An asparagine stands out in this site on the UPF0122 protein LCA_0713 of Latilactobacillus sakei subsp. sakei. With two nearby glutamines, it forms a polar band between two largely hydrophobic patches.

The target sequence: MELAQNARMNSLFEFYGALLTAKQHSYLSLYYGDDFSLGEIAEEYQVSRQAVYDNIRRTEKILEGYEAKLHLFQNYEQQNASADALQKYIQAQYPNDQQLAKLLADLLNLTEQ

The starting design, a two-helix minibinder of 67 residues: PSQAERDAAILRALRALRDNMVHFVEAGAIVRSARGPTPEEIERLRDRLLASARELLDALEEVIRLR

Computed backbone of the complex, before any changes:
């Protein structure tokens, strides 16, 4: 049995990982963060590979459920696309306005807090 | 379109981006809080994010239209 690893699930785990139980968080952290195989996780926790697979699959559905309710990942992607579009427009229409470029850059740094 | 109209569209888009980013930061903080969000907080955060995201998209379309 095999679970697809993808950038989306890494992002959802980053946004919503705090909402998971300790066991759910640990399994996903090992699998996605440390590249443990299902077999290695199963050996560490002395459970079957199927039990690990089932837990991870349920946890992925839980993360998708949070995203369906909150849209943090979708909003993050839209923010980045919007900021990029504004930066390009400002560069094209106001190429010598360094203050405007700095204001956009400062605004974008607010979300990194 | 006049320069004043273009300037106004840019300012509206920047304000809409700021508002969406503020709601995103707020939602993230509540999601990561020790007690986690209540169902009512989830709905309120979602509504704010979606509304501000729509305002941002509308503002960007206006900026592009006035190019």
């Amino acid at each position: 049995m095999e679970l697809a690893q993808n950038a989306r699930m890494n992002s959802l785990f980053e946004f919503y990982g705090a909402l998971l139980t300790a066991k759910q968080h640990s399994y996903l952290s090992l699998y996605y963060g440390d590249d443990f195989s299902l077999g290695e996780i199963a050996e560490e926790y002395q459970v079957s590979r199927q039990a690990v697979y089932d837990n991870i699959r349920r946890t992925e559905k839980i993360l998708e459920g949070y995203e369906a309710k909150l849209h943090l990942f979708q909003n993050y992607e839209q923010q980045n696309a919007s900021a990029d579009a504004l930066q390009k427009y400002i560069q094209a229409q106001y190429p010598n306005d360094q203050q405007l470029a700095k204001l956009l850059a400062d605004l974008l740094n607010l979300t990194e807090q | 379109p006049s320069q004043a109209e273009r300037d106004a569209a840019i300012l509206r888009a920047l304000r809409a981006l700021r508002d969406n980013m503020v709601h995103f930061v707020e939602a993230g903080a509540i999601v990561r809080s020790a007690r986690g969000p209540t169902p009512e907080e989830i709905e309120r955060l979602r509504d704010r994010l979606l509304a501000s995201a729509r305002e941002l998209l509308d503002a960007l379309e206006e900026v592009i239209r006035l190019r």

All structures here, and every gain, loss or tie, are computed rather than measured. At the start, binder Asn20 hydrogen-bonds to that asparagine, target Asn75, and to target Gln79. Changes are always made in the binder, and target residues are marked as such.

Round 1 puts glutamine in place of Asn20, tyrosine in place of His23 and proline in place of Ile30. Compared with the start, predicted affinity falls sharply. Only Asn20 had steady contacts, but without a reliable pose we cannot assign blame.

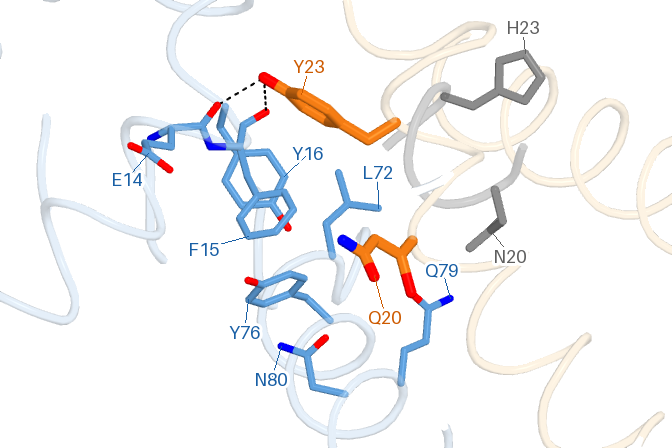
Binder Gln20 and Tyr23 (orange) with the old side chains (gray) overlaid on the new pose, and target Phe15, Tyr76 and Gln79 (blue). In every panel, a dashed line is a polar contact in that particular model; some don't hold up in repeat predictions, and the text doesn't count them.

Round 2 tries glutamine in place of Asn20, tyrosine in place of His23 and threonine in place of Val63. The modelled variant is seemingly a much weaker binder. Val63 had rested against target Tyr89; the new placement is too uncertain to interpret.

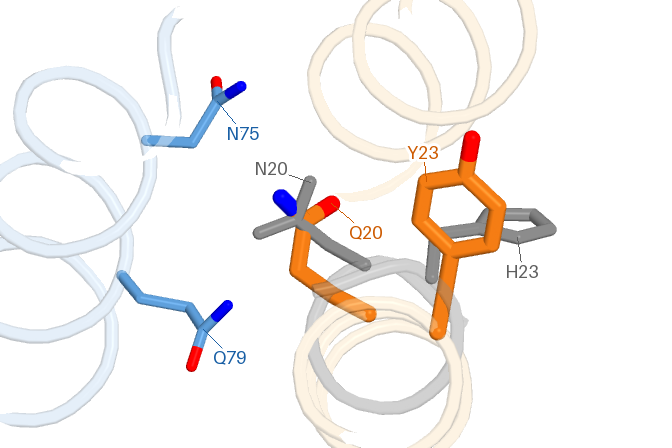
New binder Gln20 and Tyr23, with target Asn75 and Gln79.

With alanine in place of Asn20 and aspartate in place of Phe24, the round 3 binder is predicted to engage far less tightly. No dependable pose emerges. Removing hydrogen bonds while putting a charge near target Phe15 and Leu72 may be costly.

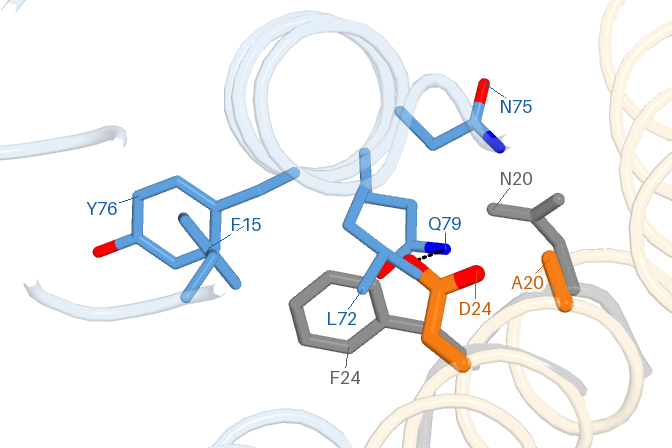
New binder Asp24 and Ala20, with target Phe15, Leu72 and Asn75.

In round 4, tyrosine in place of His23, glutamine in place of Phe24 and threonine in place of Val63 make a far better predicted binder. Gln24 trades broad aromatic packing for hydrogen bonds to target Asn75 and the backbone of target Leu72. Thr63 keeps packing against target Tyr89 and adds a backbone hydrogen bond, while Tyr23 has no steady partner. A neutral amide plausibly suits the polar band's edge, though no change is isolated. All three carry forward.

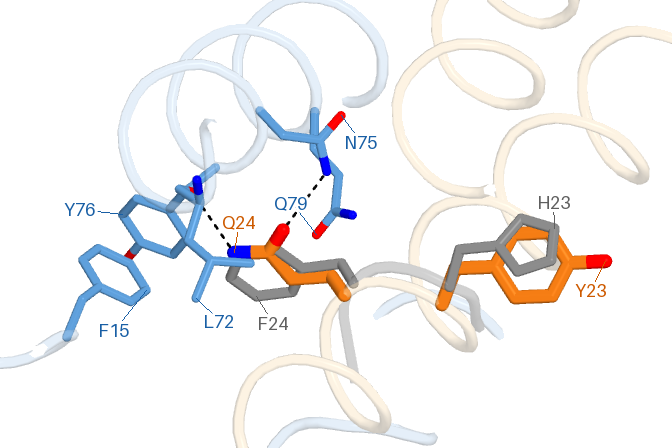
New binder Gln24 and Tyr23, with target Leu72 and Asn75.

If round 5 introduces glutamate in place of Arg46, asparagine in place of Ala53 and glutamine in place of Leu56, we see much looser predicted binding. Glu46 forms a salt bridge with target Lys69, but position 56 leaves target Ser82 and Asn20 loses its side-chain hydrogen bonds. The charge pair apparently cannot compensate.

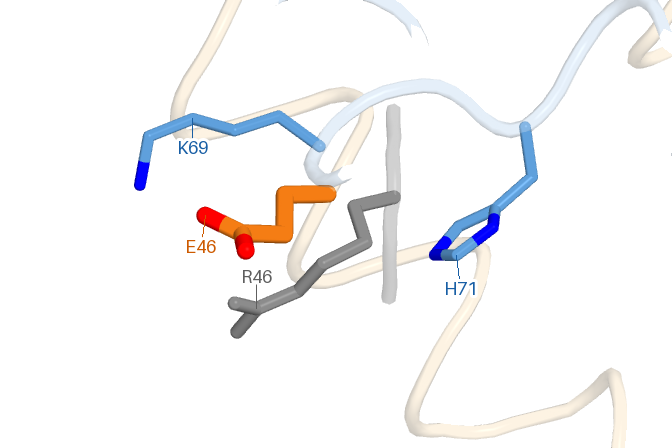
Glutamate in place of Arg46, with target Lys69 and His71.

Here's the takeaway for round 6, with arginine in place of Met21, alanine in place of Val31 and isoleucine in place of Leu49: computed binding deteriorates badly. The pose is unresolved. Met21 had lain against target Leu107 and Leu108, probably poor company for a charge.

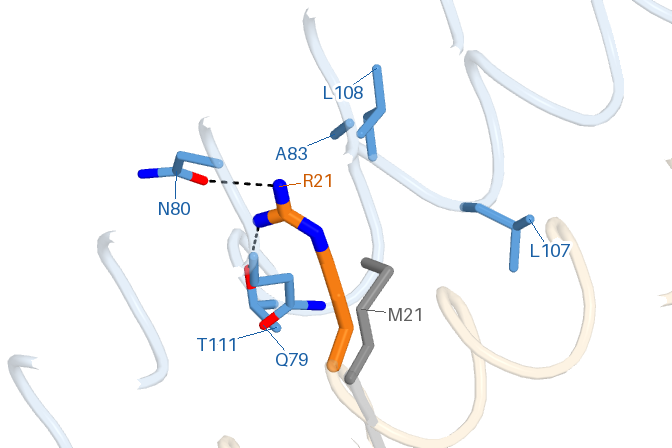
Arginine in place of Met21, with target Gln79, Leu107 and Leu108.

Against the running best, round 7's tryptophan in place of Asp7, phenylalanine in place of Leu14 and histidine in place of Asn20 bring a large predicted loss of affinity. Leu14's packing on target Leu103 and Leu104 and Asn20's hydrogen bonds are both at stake, but no trustworthy pose shows which matters.

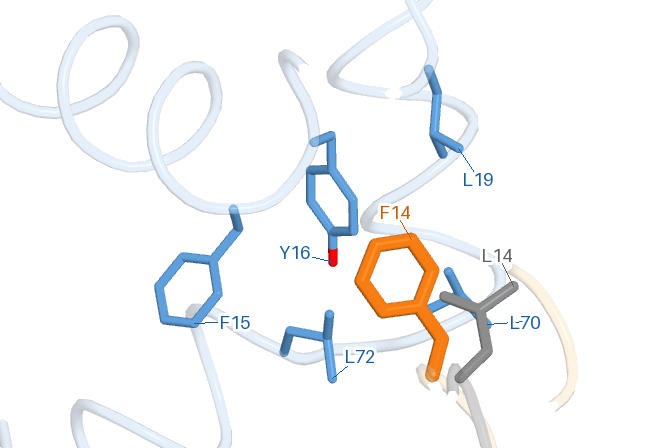
Phenylalanine in place of Leu14, old binder overlaid on the new pose, with target Phe15, Tyr16 and Leu19.

Round 8 models phenylalanine in place of Leu14, histidine in place of Arg32 and methionine in place of Leu57, seemingly a far weaker binder. Phe14 reaches additional target residues, Leu86, Ile90 and Leu100. However, the binder shifts, position 57 leaves target Gln78, and Asn20 loses its bond to target Asn75. Richer local packing need not improve the whole interface.

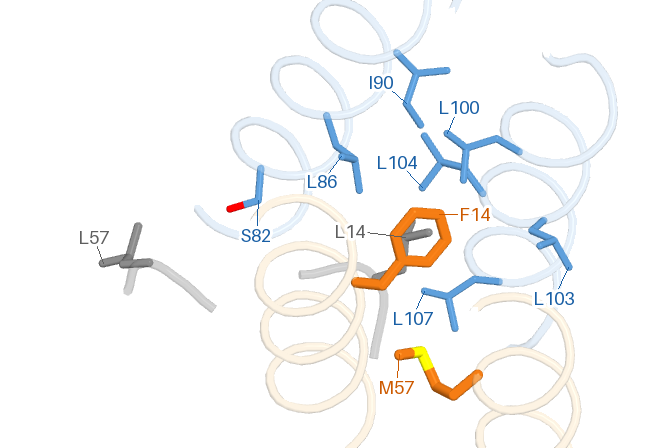
New binder Phe14 and Met57, with target Leu86, Ile90 and Leu100.

Bearing glycine in place of Ile10, glutamine in place of Asn20 and asparagine in place of Gln24, the round 9 binder is predicted to engage about as tightly as the running best. In a shifted pose, Gln20 spans the polar band and hydrogen-bonds to target Ser82. The shorter Asn24 loses its predecessor's hydrogen bonds, and Gly10 only grazes the target. Gains and losses may cancel; nothing is kept.

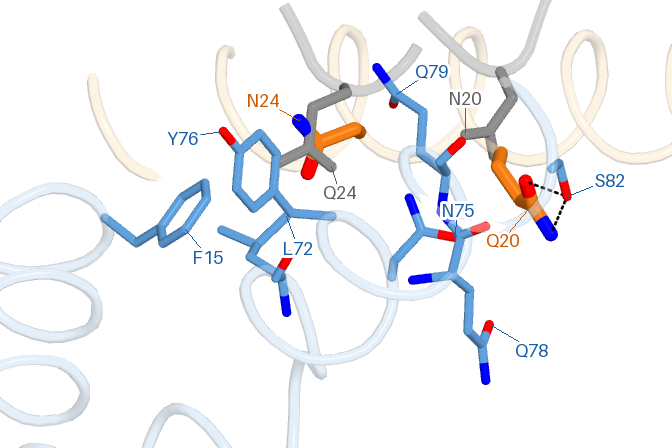
New binder Gln20 and Asn24, with target Asn75, Gln79 and Ser82.

In round 10, phenylalanine in place of Asn20 and alanine in place of Val31 make a much poorer predicted binder. There is no settled pose. A phenyl ring cannot replace the amide's hydrogen bonds, and alanine may be too short for target Tyr16 and Leu19.

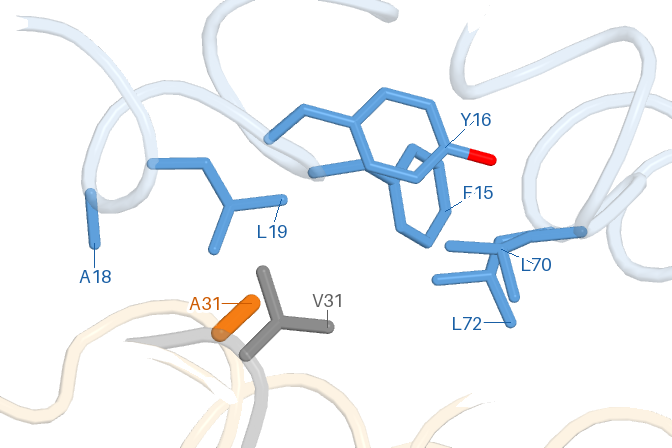
Alanine in place of Val31, with target Tyr16 and Leu19.

If we introduce tyrosine in place of Arg6, isoleucine in place of Leu14 and tyrosine in place of Arg46 for round 11, modelled binding becomes far looser. Both tyrosines find contacts, but Ile14 loses the packing against target Leu103 and Leu104, and Met21 loses target Leu108. Peripheral gains seem unable to offset central losses.

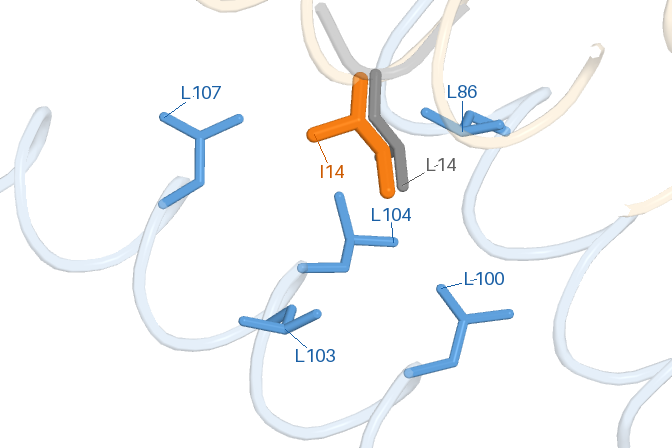
Isoleucine in place of Leu14, with target Leu86, Leu103 and Leu104.

For round 12, alanine in place of Ile10, phenylalanine in place of Ala16 and alanine in place of Val31, the takeaway is that predicted binding deteriorates greatly. No convincing pose forms. Alanine at 31 has now accompanied three large losses, suggesting that valine matters, though it never changes alone.

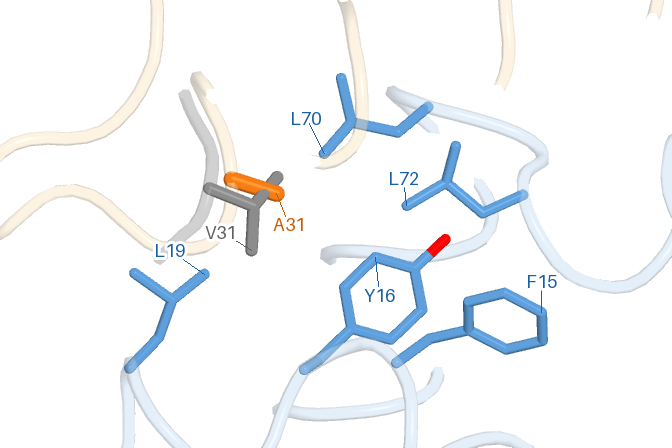
Alanine in place of Val31, with target Tyr16, Leu19 and Leu72.

In round 13, the binder carrying alanine in place of Ile10 and isoleucine in place of Leu49 shows a predicted gain in affinity over the running best. The binder repositions: residue 49 exchanges target Leu72 and Asn75 for target Leu110. Ala10 still touches target Tyr89, which now hydrogen-bonds to binder Asp7, and binder Gln3 bonds to target Gln93. The benefit may come from this overall reseating. Both changes carry forward.

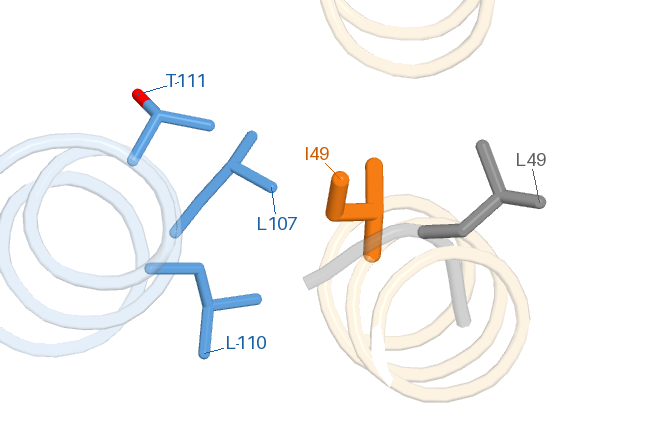
Isoleucine in place of Leu49, old binder overlaid on the new pose, with target Leu107, Leu110 and Thr111.

Round 14's variant, modelled with leucine in place of Gln3 and leucine in place of Ala13, seems much weaker. Its placement is uncertain. Leucine cannot keep the hydrogen bond to target Gln93, and extra bulk at 13 may crowd target Ser82.

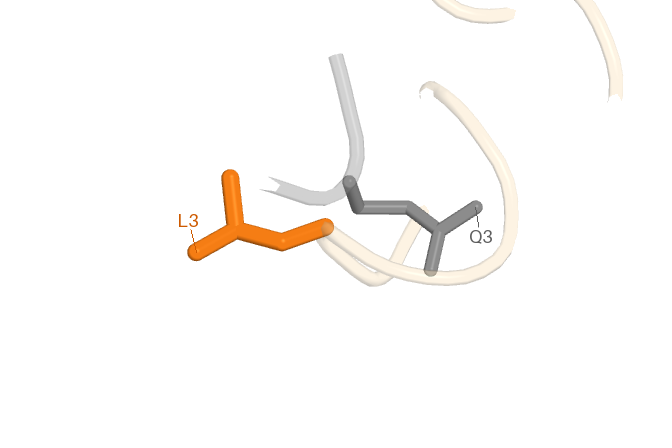
Leucine in place of Gln3, old binder overlaid on the new pose, with no target residue near enough to draw.

With isoleucine in place of Ala10, tyrosine in place of Asn20 and alanine in place of Ser52, the round 15 binder is expected to engage far less tightly. Ser52 had packed against target Leu107, and no clear pose remains. Like histidine and phenylalanine, tyrosine at 20 may fit the polar band poorly.

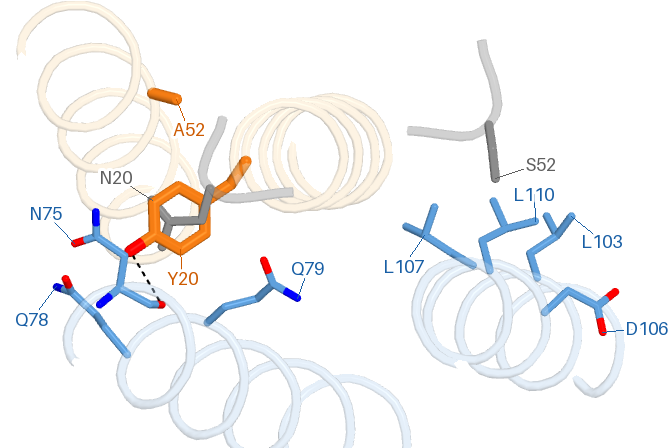
New binder Tyr20 and Ala52, with target Asn75, Gln79 and Leu107.

In round 16, tryptophan in place of Asp7 and phenylalanine in place of Leu56 make a far poorer predicted binder. The complex is ill defined. The rings may disrupt Asp7's former bond to target Tyr89 and Leu56's fit against target Leu103 and Leu104.

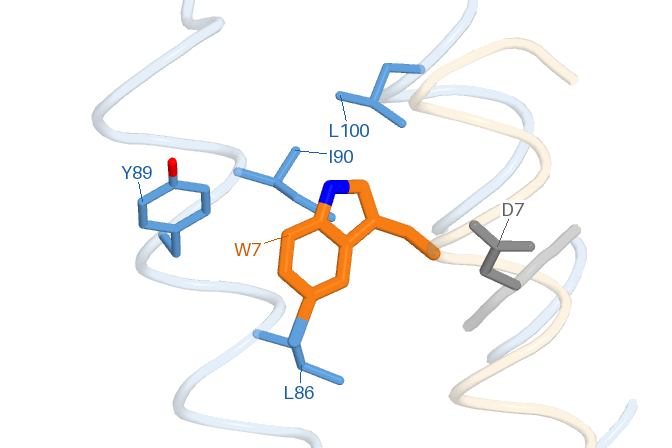
Tryptophan in place of Asp7, old binder overlaid on the new pose, with target Leu86 and Tyr89.

If round 17 introduces glutamine in place of Asn20, valine in place of Ala27 and proline in place of Ile30, we see tighter predicted binding. The longer Gln20 adds packing against target Gln78 and hydrogen-bonds to target Ser82 and the backbone of target Gln79. Val27 settles on target Leu72, which alanine only brushed; Pro30 makes no steady contact. All three are kept. Gln20 and Pro30 also appeared in round 1's loss, so their value seems to depend on context.

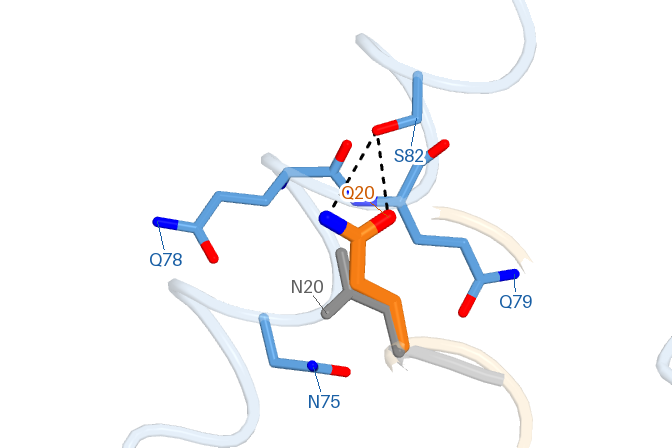
Glutamine in place of Asn20, with target Asn75, Gln78, Gln79 and Ser82.

The takeaway for round 18, serine in place of Leu17 and tryptophan in place of Leu56, is that computed binding deteriorates steeply. No reliable pose survives. Leu17 had nestled among target Ala83, Leu107 and Leu108, where serine is probably too small and polar, and tryptophan may overfill position 56.

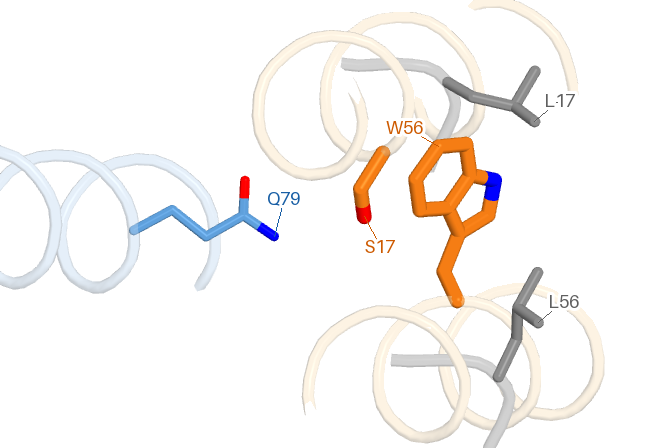
New binder Ser17 and Trp56, old binder overlaid on the new pose, with target Gln79.

In round 19, the binder carrying glutamate in place of Arg6, phenylalanine in place of Tyr23 and arginine in place of Ala51 shows essentially unchanged predicted affinity. Phe23 keeps packing against target Leu72 and Asn75 but loses the hydrogen bond to target Leu70's backbone. Glu6 gains one to target Gln93, perhaps compensating, and Arg51 finds no partner. The running best stands.

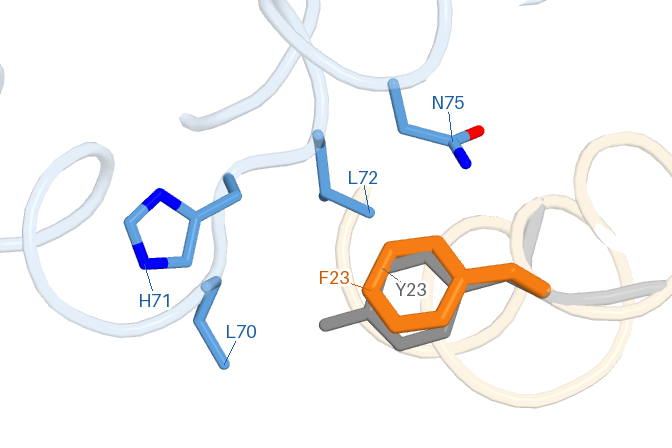
Phenylalanine in place of Tyr23, with target Leu70, Leu72 and Asn75.

The overall best comes from round 17 and is predicted to bind far better than the start: PSQAERDAAALRALRALRDQMVYQVEVGAPVRSARGPTPEEIERLRDRILASARELLDALEETIRLR

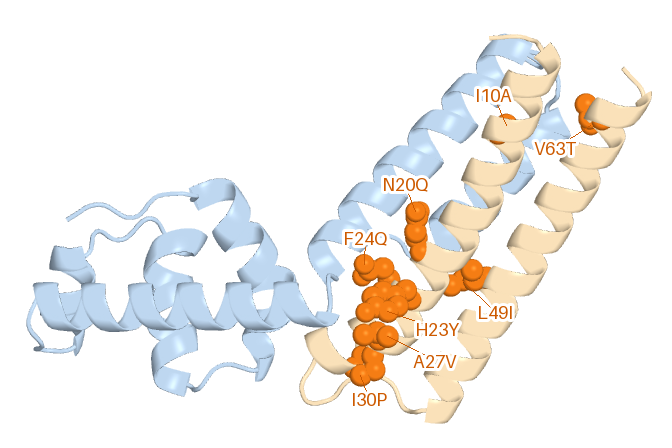
The final complex, target pale blue and binder pale orange, with side chains that differ from the start as orange spheres.

What does this target want? At the polar band, the predictions favor long, neutral amides: binder Gln20 and Gln24, reaching from target Leu72's backbone past Asn75 to Ser82. On one flank, they favor an aromatic ring at 23 and valines at 27 and 31, covering target Leu72, Tyr16 and Leu19. On the other, medium-sized hydrophobic side chains, binder Leu14, Leu17, Met21, Ile49, Leu56 and Leu60, meet the target's leucine-rich surface. A small Ala10 and polar Gln3 and Asp7 complete the fit around target Tyr89 and Gln93.

The predictions disfavor rings at 7, 14, 20 and 56, arginine at 21, aspartate at 24, and shrinking 17 or 31. Because every round combines changes, these preferences remain inferences, each tied to the surrounding sequence and pose.